The target is the ATP synthase epsilon chain from Commensalibacter.

Target sequence: MSIQLEIVSPEKVVVSQQVDMAVLPGLEGDIAAMEGHVPMILLLRGGVIHLYVGDKITDSFFVESGFAEMKETGCTVLAKEVKKLDELSEEVATKLLADLEESFKEAAKGNDAERQRELIDEMQNAQVMLELATSVKK

Starting minibinder sequence: MTQEEEVRRTAQVIARMMVKMLRNGMRYGLGTLMDFAKSIAESGKYGKLWKKFLLEAIEEELQ

A model of the two together, with the target as the first chain:
Amino acid sequence: MSIQLEIVSPEKVVVSQQVDMAVLPGLEGDIAAMEGHVPMILLLRGGVIHLYVGDKITDSFFVESGFAEMKETGCTVLAKEVKKLDELSEEVATKLLADLEESFKEAAKGNDAERQRELIDEMQNAQVMLELATSVKK
Amino acid sequence: MTQEEEVRRTAQVIARMMVKMLRNGMRYGLGTLMDFAKSIAESGKYGKLWKKFLLEAIEEELQ
């Protein structure tokens, strides 16, 4: 008993596979997508999507925010940023933060307030990724 | 899947969600999704192509 799960970002299909269940970080609380779920569409908060085969989590993805459409045999997730957790590392997250800090310094020199705000949001997300990468290693 | 096919698929997903939210009267969700789509269309190296595909997909969903 499985569903077709698709996770997409604006320009890329990140995941397309059959799973038994996906646990989504819904805005109003975690929700499970599995076969037979009533059709619905919901908003997602930033958090982790867990994919299950049987009773085991086989993949986990960090999403910044997004939307999900649940159907009886499928689930489509749209998210701005999607990162697979097992591909995250302290080294990758630290490098991303360093790159973002450099960009922020340049935006500050240019007095570009909109770019600075965008970069602050990206840096906050990258910090969450670092914390998740550290937690997964435990 | 080619990059163009991926961009088309993501635009189709957004169009479907927009039309569904519109038909269901989900004004807050629709507004949030429209802001998200505008941000995508105005940024990134595929923004113009993505915008073209989004408009095409919206027309298809409204038929």

Every structure and every effect on binding described here is computed, not measured.

Q: Is predicted binding gained or reduced with M17R in the binder?

A: Greatly reduced. M17, on helix 1, nestles against the target's I41, F67, A68, T76 and L78. Arginine yields no reliable bound structure, probably because this largely nonpolar patch cannot accommodate a charge. The starting design remains the incumbent, the best so far.

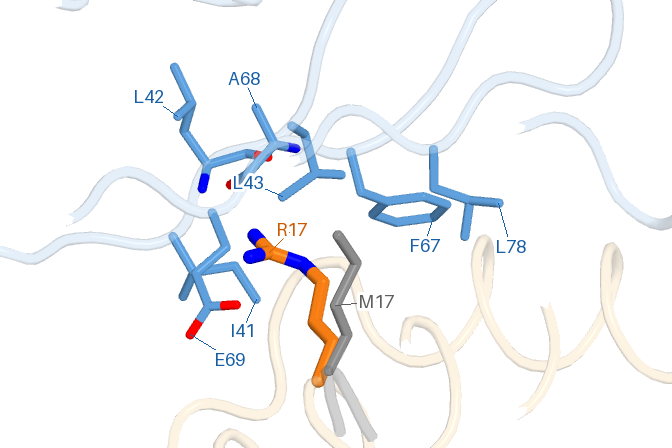
M17R overlaid on the earlier pose, with the old side chain gray, the new one orange and target residues, including I41, F67 and L78, blue. Throughout, dashed lines are the polar contacts of just the one model drawn; the discussion ignores those that don't recur across predictions.

Q: Would swapping the incumbent for the T10S variant improve predicted binding?

A: Yes, an improvement. On helix 1, serine keeps threonine's hydrogen bond to the backbone of target P10 and still rests against that residue, but gives up packing with target E11 and K12. The hydroxyl may fit more easily without the neighbouring methyl group. T10S is carried forward.

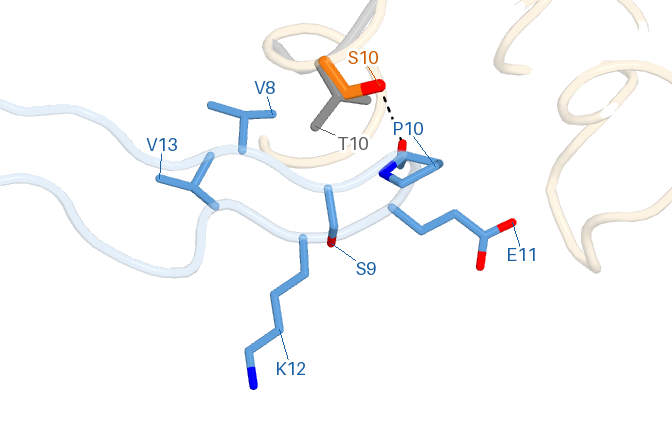
T10S beside target P10, E11 and K12.

Q: Is the R9M+F36V variant expected to bind the target worse?

A: Yes, far worse. In the incumbent, R9 on helix 1 forms a salt bridge with target E6, while F36 on helix 2 lies against target P10, L78 and K80. The variant cannot be placed with confidence. Losing the charge, the ring or both could be responsible, and neither mutation is kept.

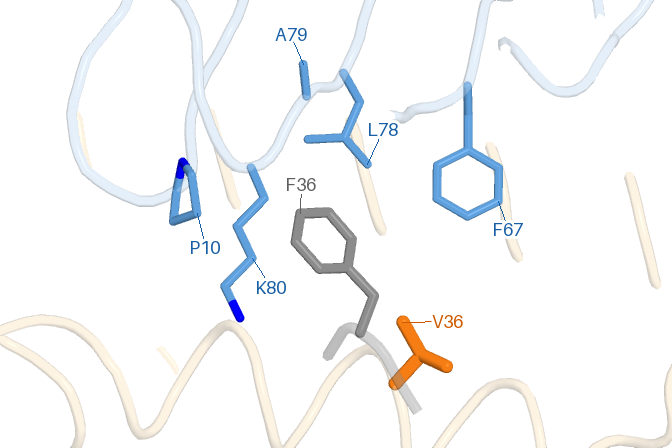
F36V overlaid on the earlier pose, near target P10, L78 and K80.

Q: If we swap in R16S, does the modelled binder hold onto the target any differently?

A: Not really; about the same as before. R16, on helix 1, pairs with target E69 but also sits near the positive target K71. Serine only grazes E69, so losing an attraction and a repulsion together may roughly cancel out. The incumbent keeps R16.

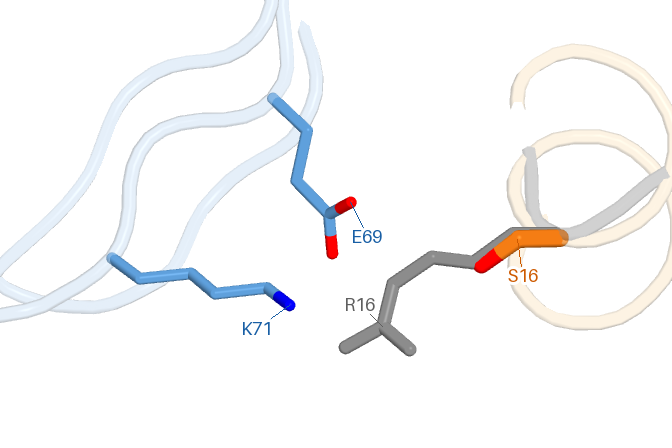
R16S beside target E69 and K71.

Q: How would you characterise the predicted binding outcome of F36D?

A: Severely impaired binding. The ring that meets target P10, L78 and K80 becomes a short carboxylate, and no dependable complex emerges. The nearby lysine apparently cannot compensate for placing a charge against nonpolar surface. F36 stays.

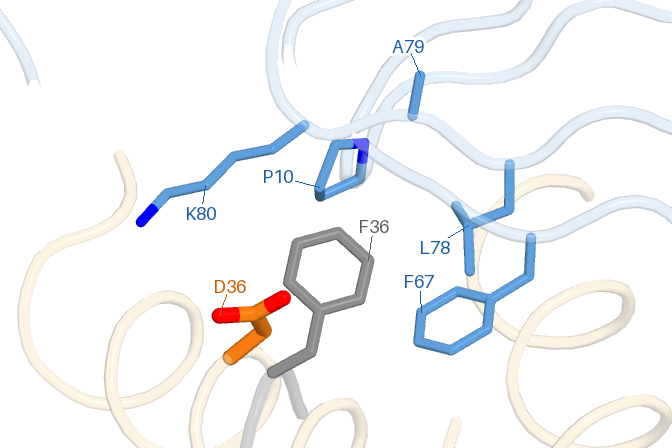
F36D among target P10, F67, L78 and K80.

Q: Does R9H+I14T confer improved recognition of the target in the model?

A: Yes, predicted recognition improves greatly. On helix 1, H9 trades the salt bridge with target E6 for a hydrogen bond and adds packing against target V8. T14 touches target L78, as isoleucine does. Elsewhere, binder T32 gains target L43, while binder F36 gains target A79 and loses P10. The binder may be seated better overall, but neither mutation can take the credit alone. Both are carried forward.

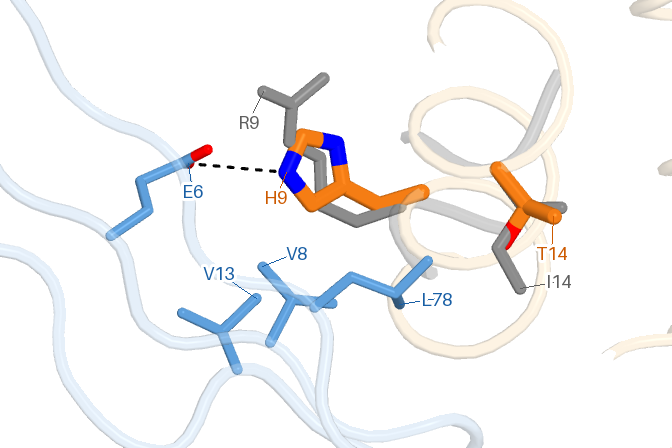
R9H+I14T with target E6, V8, V13 and L78.

Q: Is computed binding gained or reduced with V13S+G29I?

A: Sharply reduced. Binder V13, on helix 1, rests on target T76, and G29, on helix 2, just brushes target L43 and F67. The variant has no trustworthy placement. Serine may remove useful nonpolar contact, or isoleucine may crowd a gap that suits glycine. The incumbent stands.

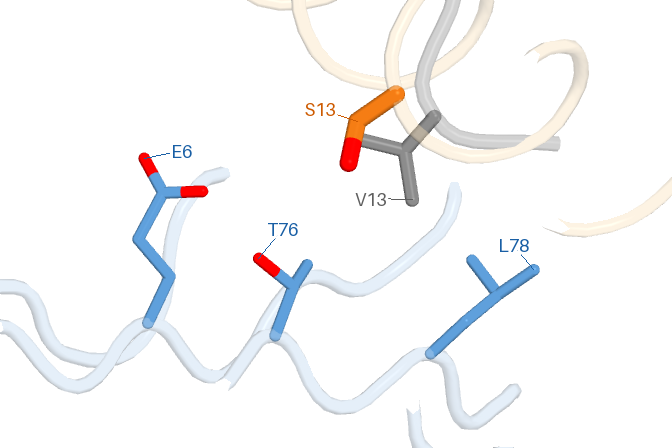
V13S overlaid on the earlier pose, near target E6, T76 and L78.

Q: Would replacing the incumbent with the F36R variant improve predicted binding?

A: No, a large setback. Binder F36 now sits against target F67, L78, A79 and K80, and with arginine the bound arrangement becomes uncertain. Since both charges fare badly here, the site probably needs a hydrophobic group, and K80 may also repel arginine. F36 is retained.

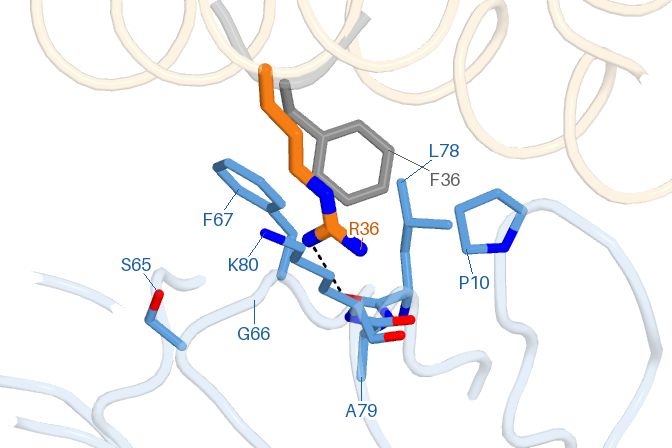
F36R among target F67, L78, A79 and K80.

Q: Is the V7E+K20R variant predicted to bind the target worse?

A: Yes, worse. Both positions lie on helix 1. Residue 7 only skims target P10 and E11 before and after, while R20 keeps lysine's salt bridge with target E69 and its contact with I41, though it no longer packs against E69. These small shifts do not clearly explain the decline. Neither mutation is kept.

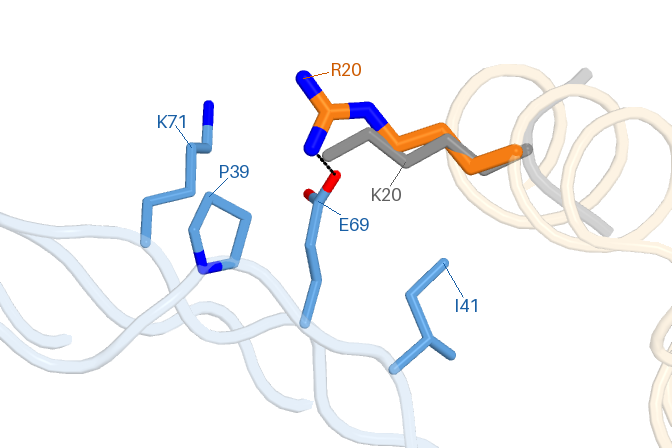
K20R near target I41, E69 and K71.

Q: If we swap in E6Q+I40V, is the binder expected to hold onto the target any differently?

A: Yes, it is predicted to hold on better. Q6, on helix 1, preserves the contact with target K12 and the hydrogen bond to the backbone of target V13. V40, on helix 2, still meets target P10. Binder F36 regains P10, perhaps because its smaller neighbour leaves room, while binder K20 loses target I41. The contacts do not settle which mutation helps, and both are carried forward.

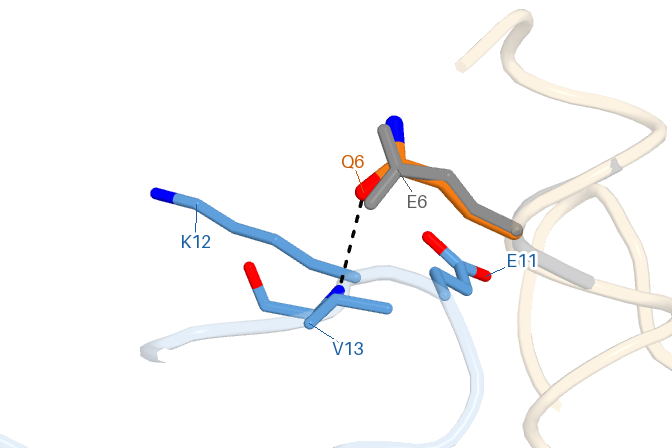
Binder E6Q beside target E11, K12 and V13.

Q: What is the computed binding outcome of S10M+R16S?

A: Heavily impaired binding. M10 touches target V8, S9, P10 and L78 but lacks serine's hydrogen bond to the P10 backbone, and S16 gives up the salt bridge with target E69. R16S alone makes little difference in an earlier incumbent, so suspicion falls on methionine, whose extra packing seems a poor substitute for a small hydrogen bond donor. The incumbent is unchanged.

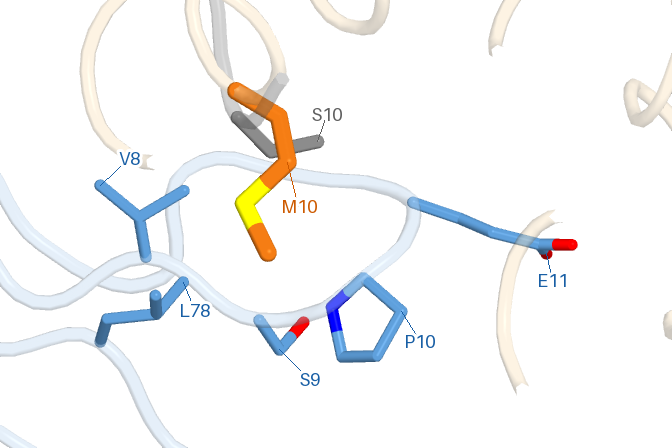
S10M among target V8, S9, P10 and L78.

Q: Does L33P+F36V improve predicted recognition of the target?

A: No, it worsens greatly. Both helix 2 residues lean on target F67 in the incumbent, and the variant finds no convincing bound position. Proline may disrupt the helix, and valine probably cannot span the surface the ring covers, but their effects are not separated here. Both are discarded.

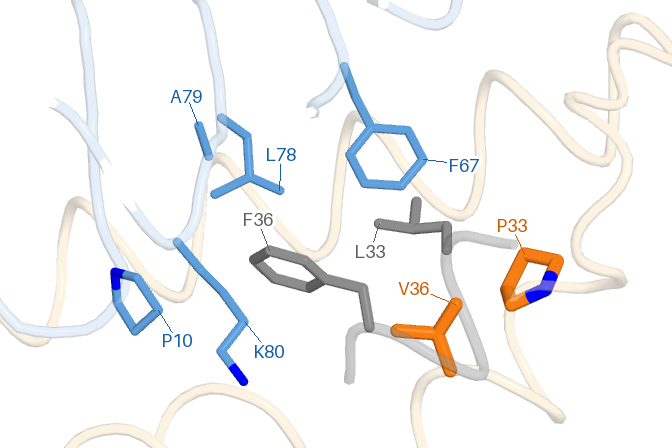
L33P+F36V overlaid on the earlier pose, near target P10, F67 and L78.

Q: Is modelled binding gained or reduced with K20I+M21I?

A: Reduced. On helix 1, I20 exchanges the salt bridge with target E69 for contact with target I41. I21 keeps I41 but loses methionine's contact with target F67, plausibly because the branched side chain has less reach. Either change could contribute, and the incumbent stays.

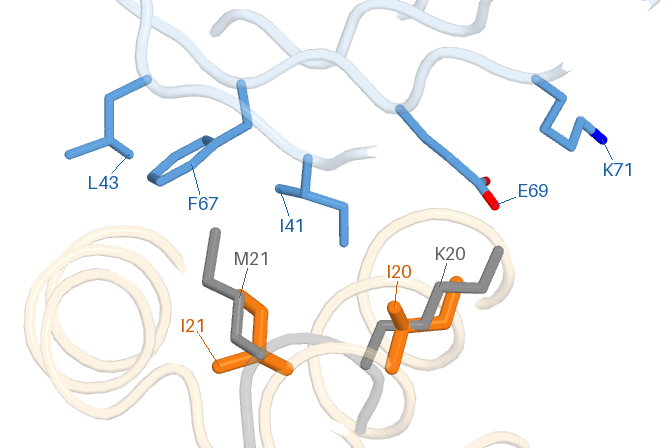
K20I+M21I with target I41, F67 and E69.

Q: Would trading the incumbent for F36N+V40A improve expected binding?

A: No, a major setback. N36 retains target K80 but loses P10, F67, L78 and A79, and binder S39 loses its hydrogen bond to K80. A40 still touches target P10. Shrinking both side chains probably strips too much nonpolar surface from helix 2, and neither mutation is adopted.

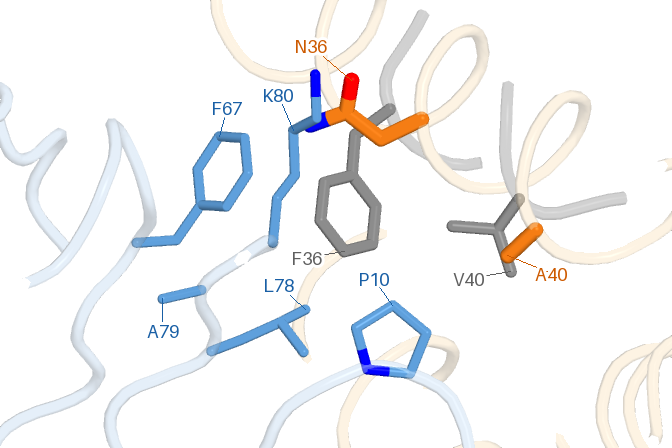
F36N+V40A near target P10, F67, L78 and K80.

Q: Is the T32V+F36E variant going to bind worse, according to the prediction?

A: Yes, much worse. On helix 2, V32 keeps target F67 but loses L43, and E36 merely grazes target S65 and F67. New hydrogen bonds to target S9 and E11 appear elsewhere without rescuing the design. The result fits a need for a hydrophobic residue at 36, although T32V may share the blame. The incumbent holds.

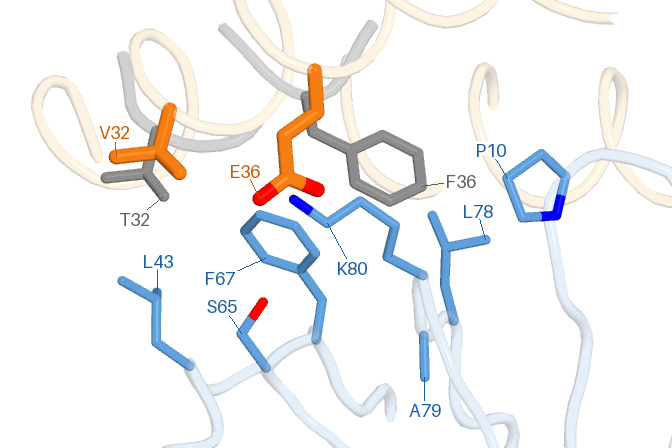
T32V+F36E with target L43, S65, F67 and L78.

Q: If we swap in R16P, does the binder's predicted hold on the target change?

A: Yes, it weakens a great deal. Proline makes no lasting contact with the target, and binder S10 loses its hydrogen bond to target P10, bonding to the backbone of target S9 instead. Because serine at 16 gives up the salt bridge with target E69 at little cost, distortion of helix 1 is the likelier cause. R16 stays.

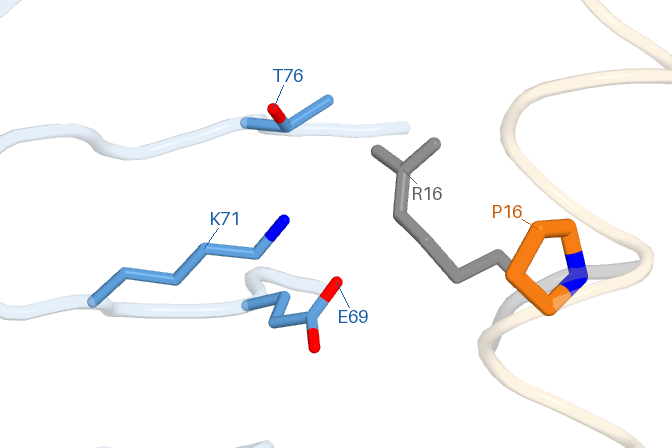
R16P near target E69, K71 and T76.

Q: Does K20Y confer improved recognition in the modelled complex?

A: No; predicted recognition is essentially unaffected. Tyrosine gives up the salt bridge with target E69, but avoids the like charge of target K71 and lies against target I41, so gains and losses may balance. This hints that the salt bridge alone does not explain the K20I+M21I result. The incumbent keeps K20.

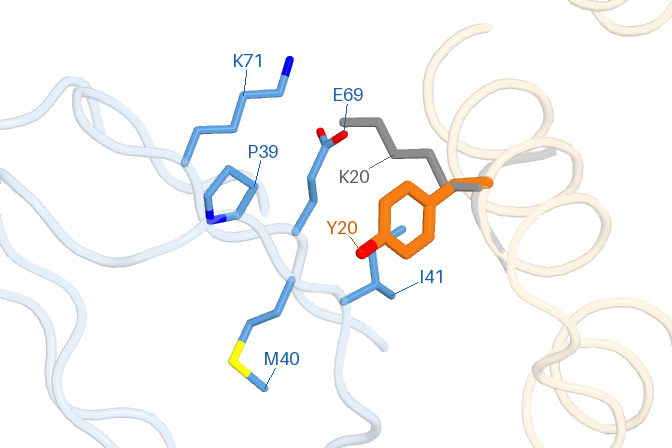
K20Y near target I41, E69 and K71.

The best design overall carries E6Q+R9H+T10S+I14T+I40V. It is predicted to bind far better than the start, with a confidently modelled interface.

Final sequence: MTQEEQVRHSAQVTARMMVKMLRNGMRYGLGTLMDFAKSVAESGKYGKLWKKFLLEAIEEELQ

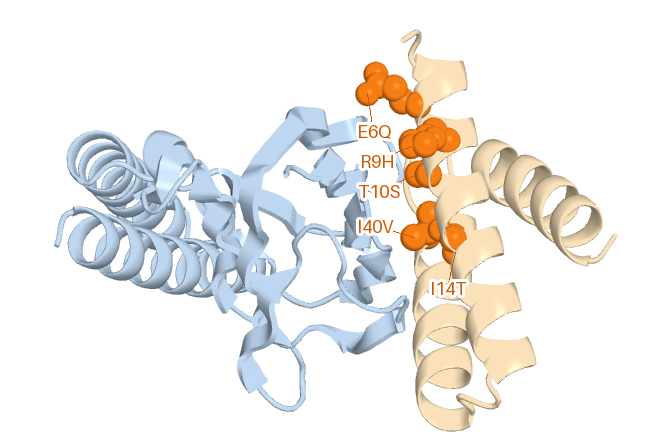
The final complex, with the target pale blue, the binder pale orange and side chains that differ from the start as orange spheres.

The predictions favor a binder that covers the target's nonpolar strand surface around I41, F67 and L78 with large hydrophobic side chains, chiefly methionine at binder position 17 and phenylalanine at 36. Every variant that replaces either fares far worse. Binder V13, M21, T32 and L33 surround them, though these are changed only in pairs, so their individual importance is less certain.

Beside target P10, the predictions favor a small hydrogen bond donor at binder position 10, with serine ahead of threonine. They also favor binder H9 with T14, facing target E6, V8 and L78, and binder Q6 with V40, facing target K12 and P10, each supported as a pair. The salt bridges from binder positions 16 and 20 to target E69 appear individually dispensable, since serine and tyrosine, respectively, are tolerated there.

The changes the predictions argue against are charge at binder position 17 or 36, proline within the contacting helices and, on the evidence of paired mutations, bulk at 10 or a small or polar side chain at 36.